# Shaping a nanobody against an ABM domain-containing protein

Target, an ABM domain-containing protein from Pseudomonadaceae: MQYAEEIHTAIRFAFDPERRQALLEGLAPRLAACLASHQGLLESSLEVGTDGDWLVQRSRWRSPQAAHQALGDGSCGAQLLGEAIWRYGARSVWFE

Starting binder, a nanobody (VHH) of 125 residues: QVQLQESGGGLVQAGGSLRLSCAASGRTSSIDGMGWFRQAPGKEREFVAAINWSSGSTKYVDSVKGRFTISRDNSKNTVYLEMNSLKPEDTAVYYCGALTLEILGELKRYLEIYWGQGTQVTVSS

The two are predicted to dock like this:
């Protein structure tokens, strides 16, 4: 059984300003490519904090199952959330 | 609220070995992984190695593969870094990091990293 209800996700990355370029130039393109590789993605945008210490990736999905394929355990999205911290130096990731 | 206590740093000649330890205390039940970073004079902090807490899966930066080994003792909330065949280029302050994970719903989660104070490793030629 499939849910046909569209859902929204938001992923907020917080970091010290000196890490901003690594996240914008390294993490953000890889996350965008990961999300775009999934057919269930309807819309996605990146909001960049004017103070230089946060990013939010906002996405709209065809269904909860579509979001789960892209962002759930074992997905490229889930891998990139961990890499945001270990590889790119974010302090925290809030996924809502 | 995770506190990290590093130990094991020091001065060693090139080719030598050191073993770093890092014990976690506080809200340790939320730890998803632990690892090591280092910062050499005049350089930015860089990733060295990490271990997933439940699976034991490891990752290393290429420059230390085959020489460094990360391991864990979950009963002591402690991570270790065995450093062999040390080179002058390994000289740095080594920081322990603990990644916490809070699962708030099916897709809802929060990840945050905590840092130790660092331990100096100096490799003389």
């Amino acid at each position: 059984m499939q849910y046909a209800e569209e859902i929204h996700t938001a992923i907020r990355f917080a970091f010290d300003p000196e890490r901003r370029q690594a996240l914008l130039e390294g993490l953000a393109p890889r996350l965008a490519a990961c999300l775009a590789s999934h057919q269930g993605l309807l819309e996605s945008s990146l909001e960049v904090g004017t103070d230089g210490d946060w990013l939010v990736q906002r996405s709209r999905w065809r269904s909860p199952q579509a979001a789960h394929q892209a962002l759930g355990d074992g997905s490229c999205g889930a891998q990139l959330l961990g890499e945001a911290i270990w590889r790119y130096g974010a302090r925290s990731v809030w996924f809502e | 609220q995770v506190q990290l206590q590093e130990s094991g740093g020091g001065l060693v000649q090139a080719g030598g070995s050191l073993r770093l330890s890092c014990a976690a205390s506080g809200r340790t039940s939320s730890i998803d992984g632990m690892g090591w970073f280092r910062q050499a004079p005049g350089k930015e902090r860089e990733f060295v190695a990490a271990i997933n807490w439940s699976s034991g899966s490891t990752k290393y930066v290429d420059s230390v593969k085959g020489r460094f080994t990360i391991s864990r003792d979950n009963s002591k909330n402690t991570v270790y870094l065995e450093m062999n065949s040390l080179k002058p280029e390994d000289t740095a302050v080594y920081y322990c990091g603990a990644l916490t994970l809070e699962i708030l719903g099916e897709l809802k989660r929060y990840l945050e990293i905590y840092w130790g104070q660092g331990t100096q490793v100096t490799v003389s030629s």

The site combines a target strand, R91 to E96, with nearby helical residues. The nanobody's CDR3 runs along that strand, with the backbones of binder R109, L111 and I113 hydrogen-bonded to target F95, V93 and R91, respectively. Target W86 lies against binder F37, F47, A50, L99 and I113, while binder E44 forms a salt bridge with target R19.

Residues are numbered sequentially along each chain, not by an antibody scheme. All structures and binding changes here are computed by a predictive model, not measured. Each round makes substitutions in the parent sequence, meaning the best design so far, and is judged against it.

## Round 1: A50G/L111F/I113Y

Is it true that A50G/L111F/I113Y is predicted to bind less tightly than the parent sequence? Yes, far less tightly, and the substitutions are dropped.

In the parent, A50 in CDR2 rests against target W86. In CDR3, L111 lies on target V93, and I113 meets target I85, W86 and R91. The variant cannot be placed on the target with confidence. Removing a methyl group beside W86 while adding aromatic rings along the strand may spoil the fit, but this round cannot apportion the blame.

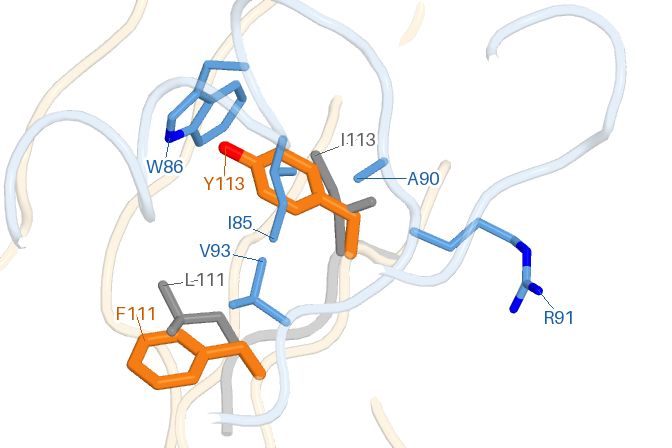
L111F and I113Y laid onto the earlier design's pose near target I85, W86, R91 and V93, with old side chains gray, new ones orange and target residues blue. In every panel, a dashed line is a polar contact in that particular model; the discussion ignores those that don't recur across predictions.

## Round 2: L107T

Does L107T strengthen or weaken the modelled complex? It weakens it greatly, so leucine stays.

Binder L107, in CDR3, reaches across to the target's helical A67, H68 and L71 as well as F95 on the strand. Threonine loses the helix contacts and only grazes F95 and E96. Being shorter and more polar, it probably cannot fill this largely hydrophobic space.

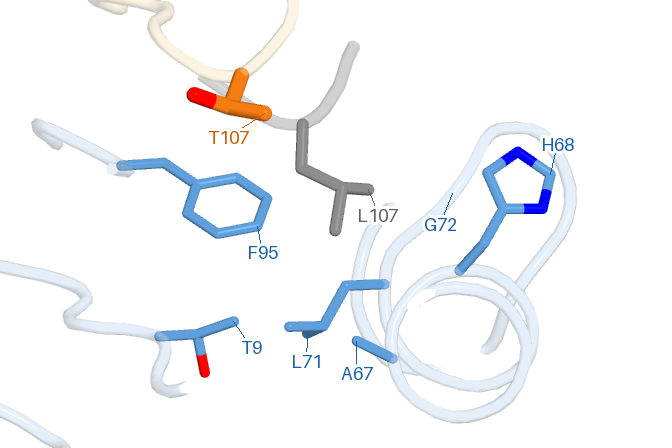
L107T with target A67, H68, L71 and F95.

## Round 3: I113L

How is I113L expected to affect binding? Very unfavourably, and the parent sequence is unchanged.

Leucine keeps the backbone hydrogen bond to target R91 and still touches I85 and W86, but it no longer packs against R91 as isoleucine does. The two side chains are isomers, which points to shape as the cause. Isoleucine branches right beside the backbone, a geometry that suits strands and may fit this corner more closely.

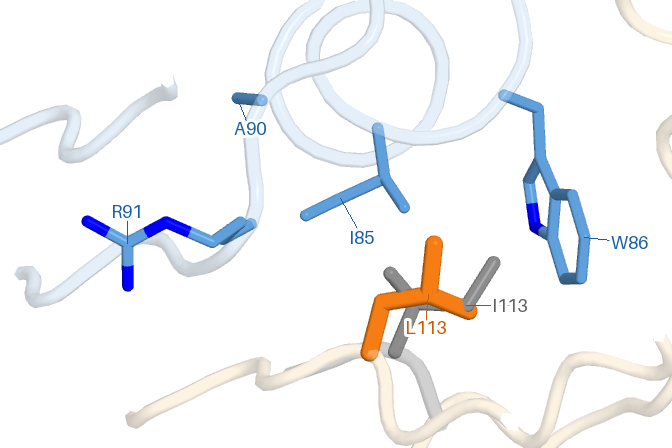
I113L with target I85, W86, A90 and R91.

## Round 4: L111F

Is L111F on its own good or bad for predicted binding? It is bad, and it is not carried forward.

Like leucine, phenylalanine lies against target V93 and hydrogen-bonds to it through the backbone. Elsewhere in CDR3, however, binder E106 loses touch with target H68. The larger, stiffer ring may nudge the loop out of place. The setback is smaller than in round 1, suggesting that the other substitutions added to that loss.

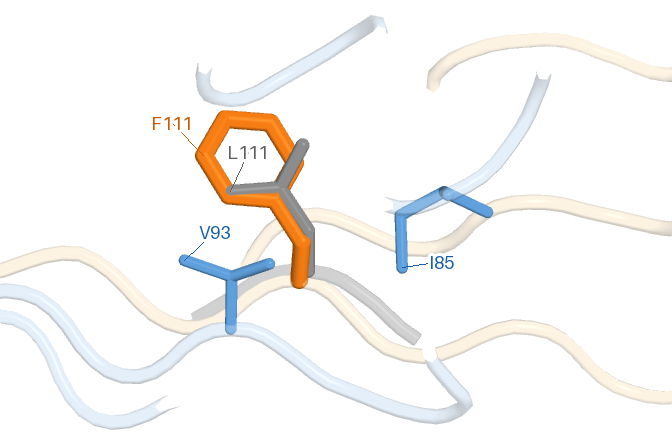
L111F with target I85 and V93.

## Round 5: L104F

Would L104F be worth keeping for binding? Yes, predicted binding improves, and this variant becomes the parent sequence.

Binder position 104, in CDR3, touches target W94 both before and after the change. A flat phenyl ring plausibly offers the tryptophan a better matching surface than leucine does. The gain comes even though binder R109 stops packing against target F95.

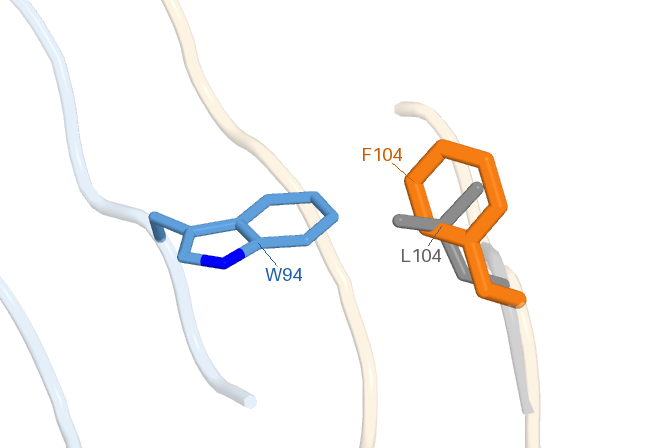
L104F with target W94.

## Round 6: F104W

Does F104W bind less tightly than the new parent sequence in the model? Yes, by a wide margin, so F104 remains.

Where phenylalanine lies against target W94, tryptophan makes no lasting contact with the target. Binder R109 regains its packing on target F95, but that does not compensate. Aromatic character alone is evidently not enough: the double ring may be too large to settle where the single ring fits.

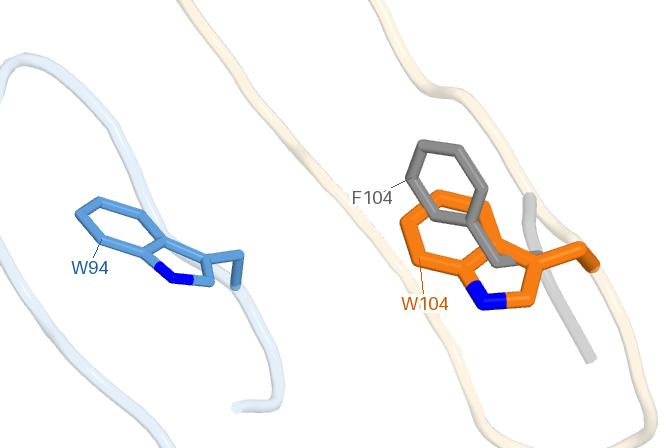
F104W with target W94.

## Round 7: Y110W

Is Y110W predicted to strengthen or weaken the complex? It weakens it sharply and is set aside.

Binder Y110 sits in the stretch of CDR3 that pairs with the target strand, with its ring against target S92 and W94. Tryptophan touches the same residues, and binder R109 again picks up target F95. These contacts do not explain the loss, although the extra bulk could strain the pairing.

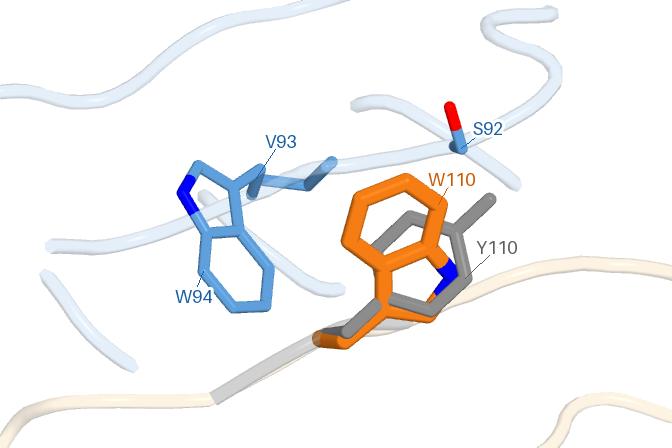
Y110W with target S92, V93 and W94.

## Round 8: E112M

What effect does E112M have on computed binding? A strongly unfavourable one, so glutamate is retained.

Binder E112, in CDR3, touches target S92 and has no salt bridge to the target. With methionine here, the model finds no reliable arrangement of the two proteins. So modest a contact hardly accounts for this. Glutamate may help through its charge or by supporting the shape of the loop.

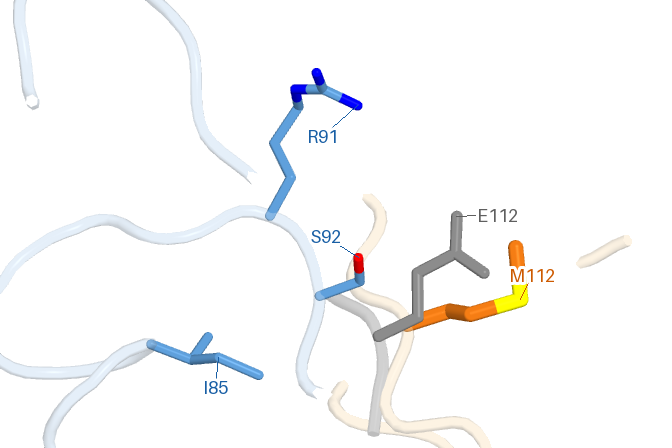
E112M laid onto the earlier design's pose, with target I85, R91 and S92.

## Round 9: G35F

Is G35F predicted to be good or bad for binding? It is very bad, and the parent sequence stands.

Binder G35, in CDR1, only brushes target W86, and the phenylalanine variant has no dependable docked structure. Glycine's lack of a side chain probably leaves room for the tryptophan. A ring at this position could take up the very space that W86 needs.

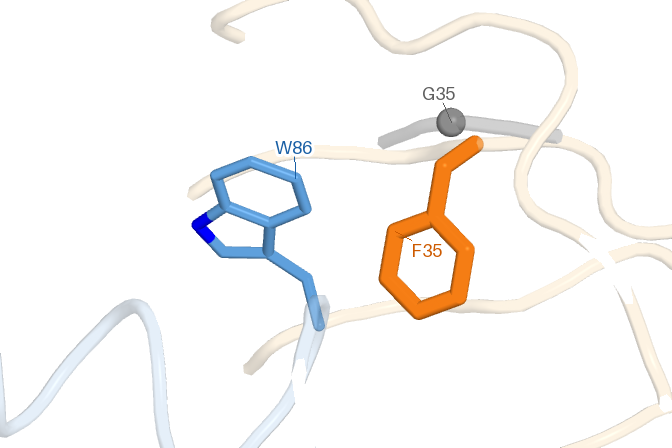
G35F with target W86.

## Round 10: I113Y

Taken alone, would I113Y be worth adopting? No, predicted binding declines steeply.

Isoleucine fits against target I85, W86 and R91, whereas tyrosine leaves the position of the whole binder uncertain. This substitution is therefore enough to produce the kind of loss seen in round 1, though the parent now carries F104. Together with I113L, it suggests a closely shaped space that accepts neither different branching nor a large ring.

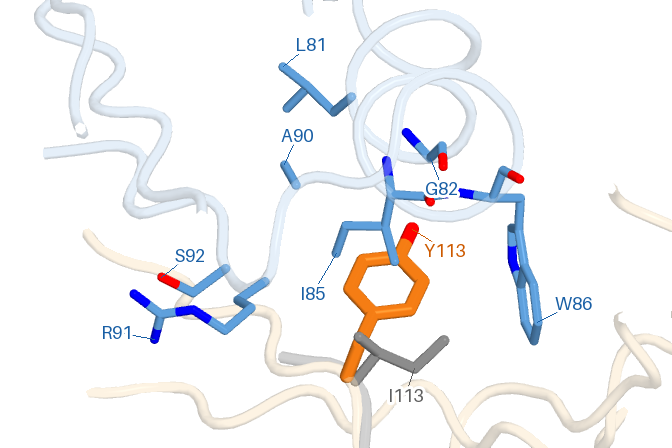
I113Y laid onto the earlier design's pose, with target residues including I85, W86 and R91.

## Round 11: L111R

Is it true that L111R is expected to bind less tightly than the parent sequence? It is, and the drop is large, so L111 stays.

Arginine preserves the backbone hydrogen bond with target V93 but gives up leucine's packing against that residue. A long, charged side chain is probably a poor partner for this hydrophobic surface. With phenylalanine also falling short, the position seems to prefer a medium-sized aliphatic group.

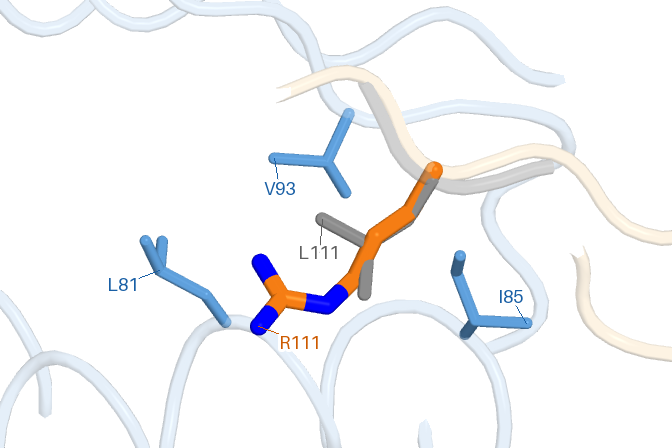
L111R with target L81, I85 and V93.

## Round 12: S30N/L99R/R109G

Does S30N/L99R/R109G strengthen or weaken the predicted complex? It strengthens it, and all three substitutions enter the parent sequence.

Binder position 30, in CDR1, has no stable target contact as either serine or asparagine. In CDR3, R99 keeps leucine's packing on target I85 and W86 and adds a hydrogen bond to the backbone of target G82. Arginine can do both because its hydrocarbon stem ends in a polar group. G109 gives up arginine's salt bridge with target D73 but keeps the backbone hydrogen bond to F95.

Other contacts shift too. Binder K59 forms a salt bridge with target E83, and binder L111 reaches target L81. Binder L101 comes to rest on target F95, while L107 leaves it. Glycine's flexibility may let the loop resettle, but no single substitution can be credited with the gain.

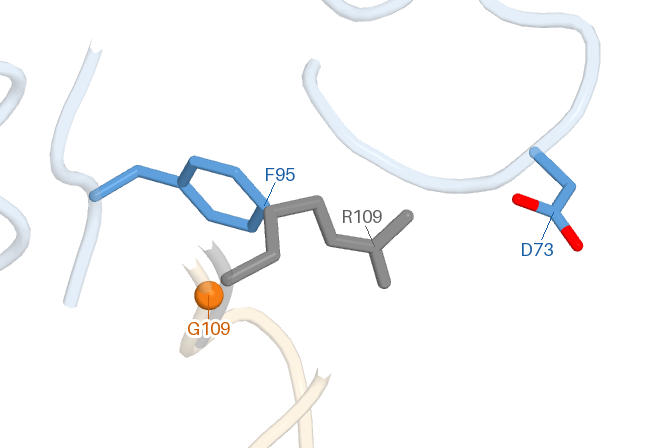
R109G with target D73 and F95.

## Round 13: N52D

How does N52D affect modelled binding? Favourably, and the variant becomes the parent sequence.

Binder position 52, in CDR2, makes no persistent contact with the target before or after, so direct contacts offer no explanation. Aspartate is nearly the same shape as asparagine but negatively charged. It might steady the binder's own loops or act through longer-range electrostatics.

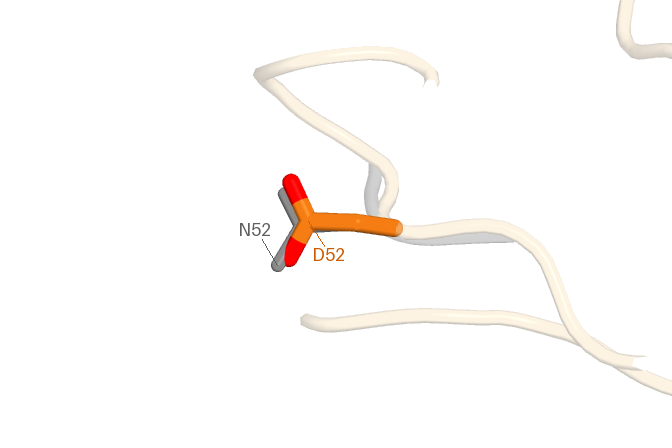
N52D, with no target residue close enough to be drawn.

## Round 14: G33V

Is G33V good or bad for binding in the prediction? It is bad, and glycine is kept.

Binder G33, in CDR1, makes only glancing contact with target W86, whereas valine packs against it. An added contact is thus no guarantee of a better design. Valine may crowd the tryptophan, or it may resist a backbone shape that glycine adopts easily.

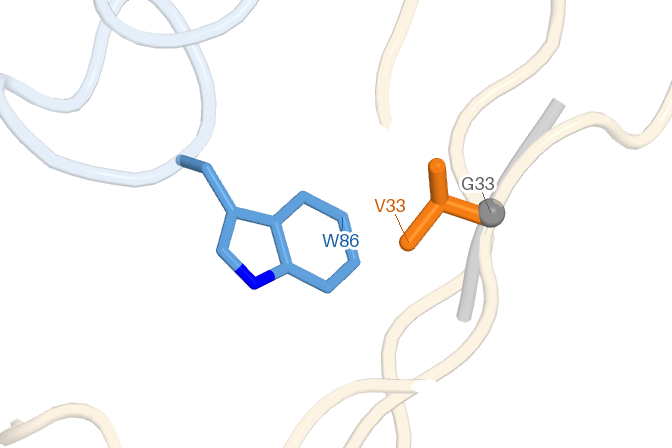
G33V with target W86.

## Round 15: L101V

Is L101V worth keeping for binding purposes? No, computed binding falls, and the parent sequence holds.

Binder L101, in CDR3, has rested on target F95 since round 12. Valine is also hydrophobic but is one carbon shorter, and it has no consistent contact with the target. The likely problem is that it cannot reach the ring.

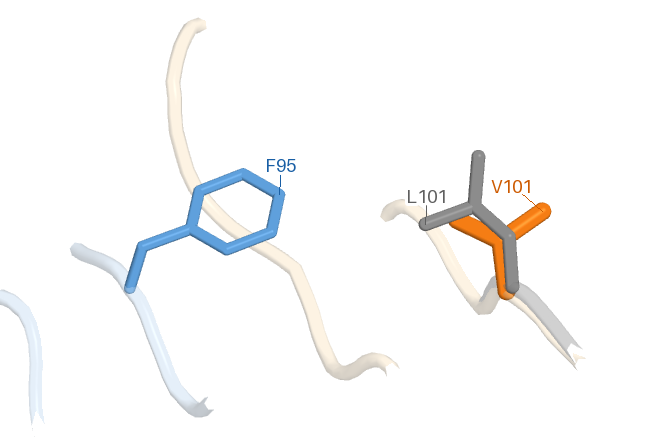
L101V with target F95.

## Round 16: Y110F

Is Y110F predicted to bind less tightly than the parent sequence? No, the two are roughly equal, and with no gain the parent keeps Y110.

Phenylalanine lies against target S92 and W94 just as tyrosine does, so the hydroxyl group appears to contribute little. Set beside Y110W, this suggests that ring size and shape matter more at this binder position.

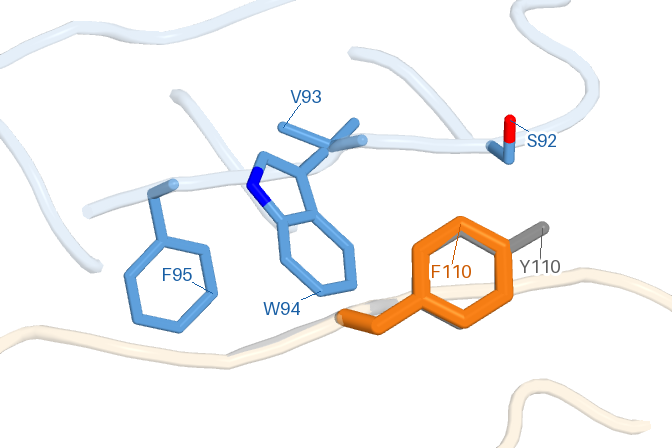
Y110F with target S92, V93, W94 and F95.

## The resulting design

The best design is the round 13 variant, which carries S30N/N52D/L99R/L104F/R109G relative to the start. It is predicted to bind far better than the starting nanobody, and its interface is modelled with confidence.

Final sequence: QVQLQESGGGLVQAGGSLRLSCAASGRTSNIDGMGWFRQAPGKEREFVAAIDWSSGSTKYVDSVKGRFTISRDNSKNTVYLEMNSLKPEDTAVYYCGARTLEIFGELKGYLEIYWGQGTQVTVSS

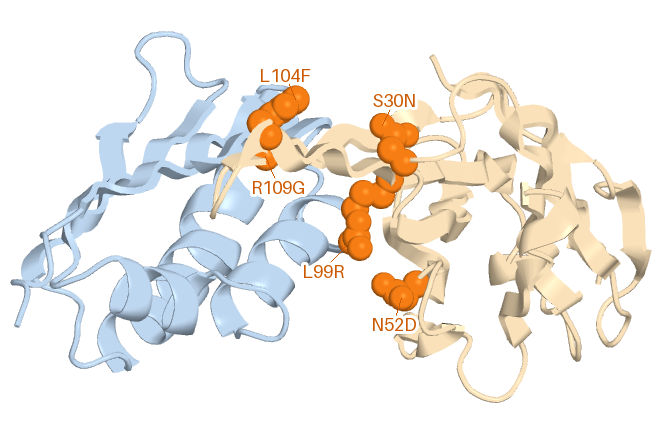
The whole final complex, with the target pale blue, the binder pale orange and the side chains that differ from the start shown as orange spheres.

## What this target wants from a binder

The predictions favor a CDR3 that pairs with the target strand, with the backbones of binder 109, 111 and 113 bonded to target F95, V93 and R91. Those bonds need well-fitted side chains alongside them. The preferred ones are isoleucine at 113 against target I85, W86 and R91, leucine at 111 against L81 and V93, and glutamate at 112 beside S92. Leucine also suits binder 107, against the target helix at A67, H68 and L71, and binder 101, against F95. Target W94 is best met by single aromatic rings: phenylalanine at 104 and either tyrosine or phenylalanine at 110.

Around target W86, the models favor keeping binder F37, F47 and A50 as a hydrophobic lining, with glycines at 33 and 35 apparently leaving room. The salt bridge from binder E44 to target R19 persists but is never tested. R99, which packs on W86 and bonds to target G82, is supported only as a set with N30 and G109. Binder D52 helps predicted binding without any steady target contact.

The predictions argue against tryptophan at binder 104 or 110, bulk at 33 or 35, shorter side chains at 101 or 107, phenylalanine or arginine at 111, methionine at 112, and leucine or tyrosine at 113. On this surface, they favor a close match of shape over added size or hydrophobicity.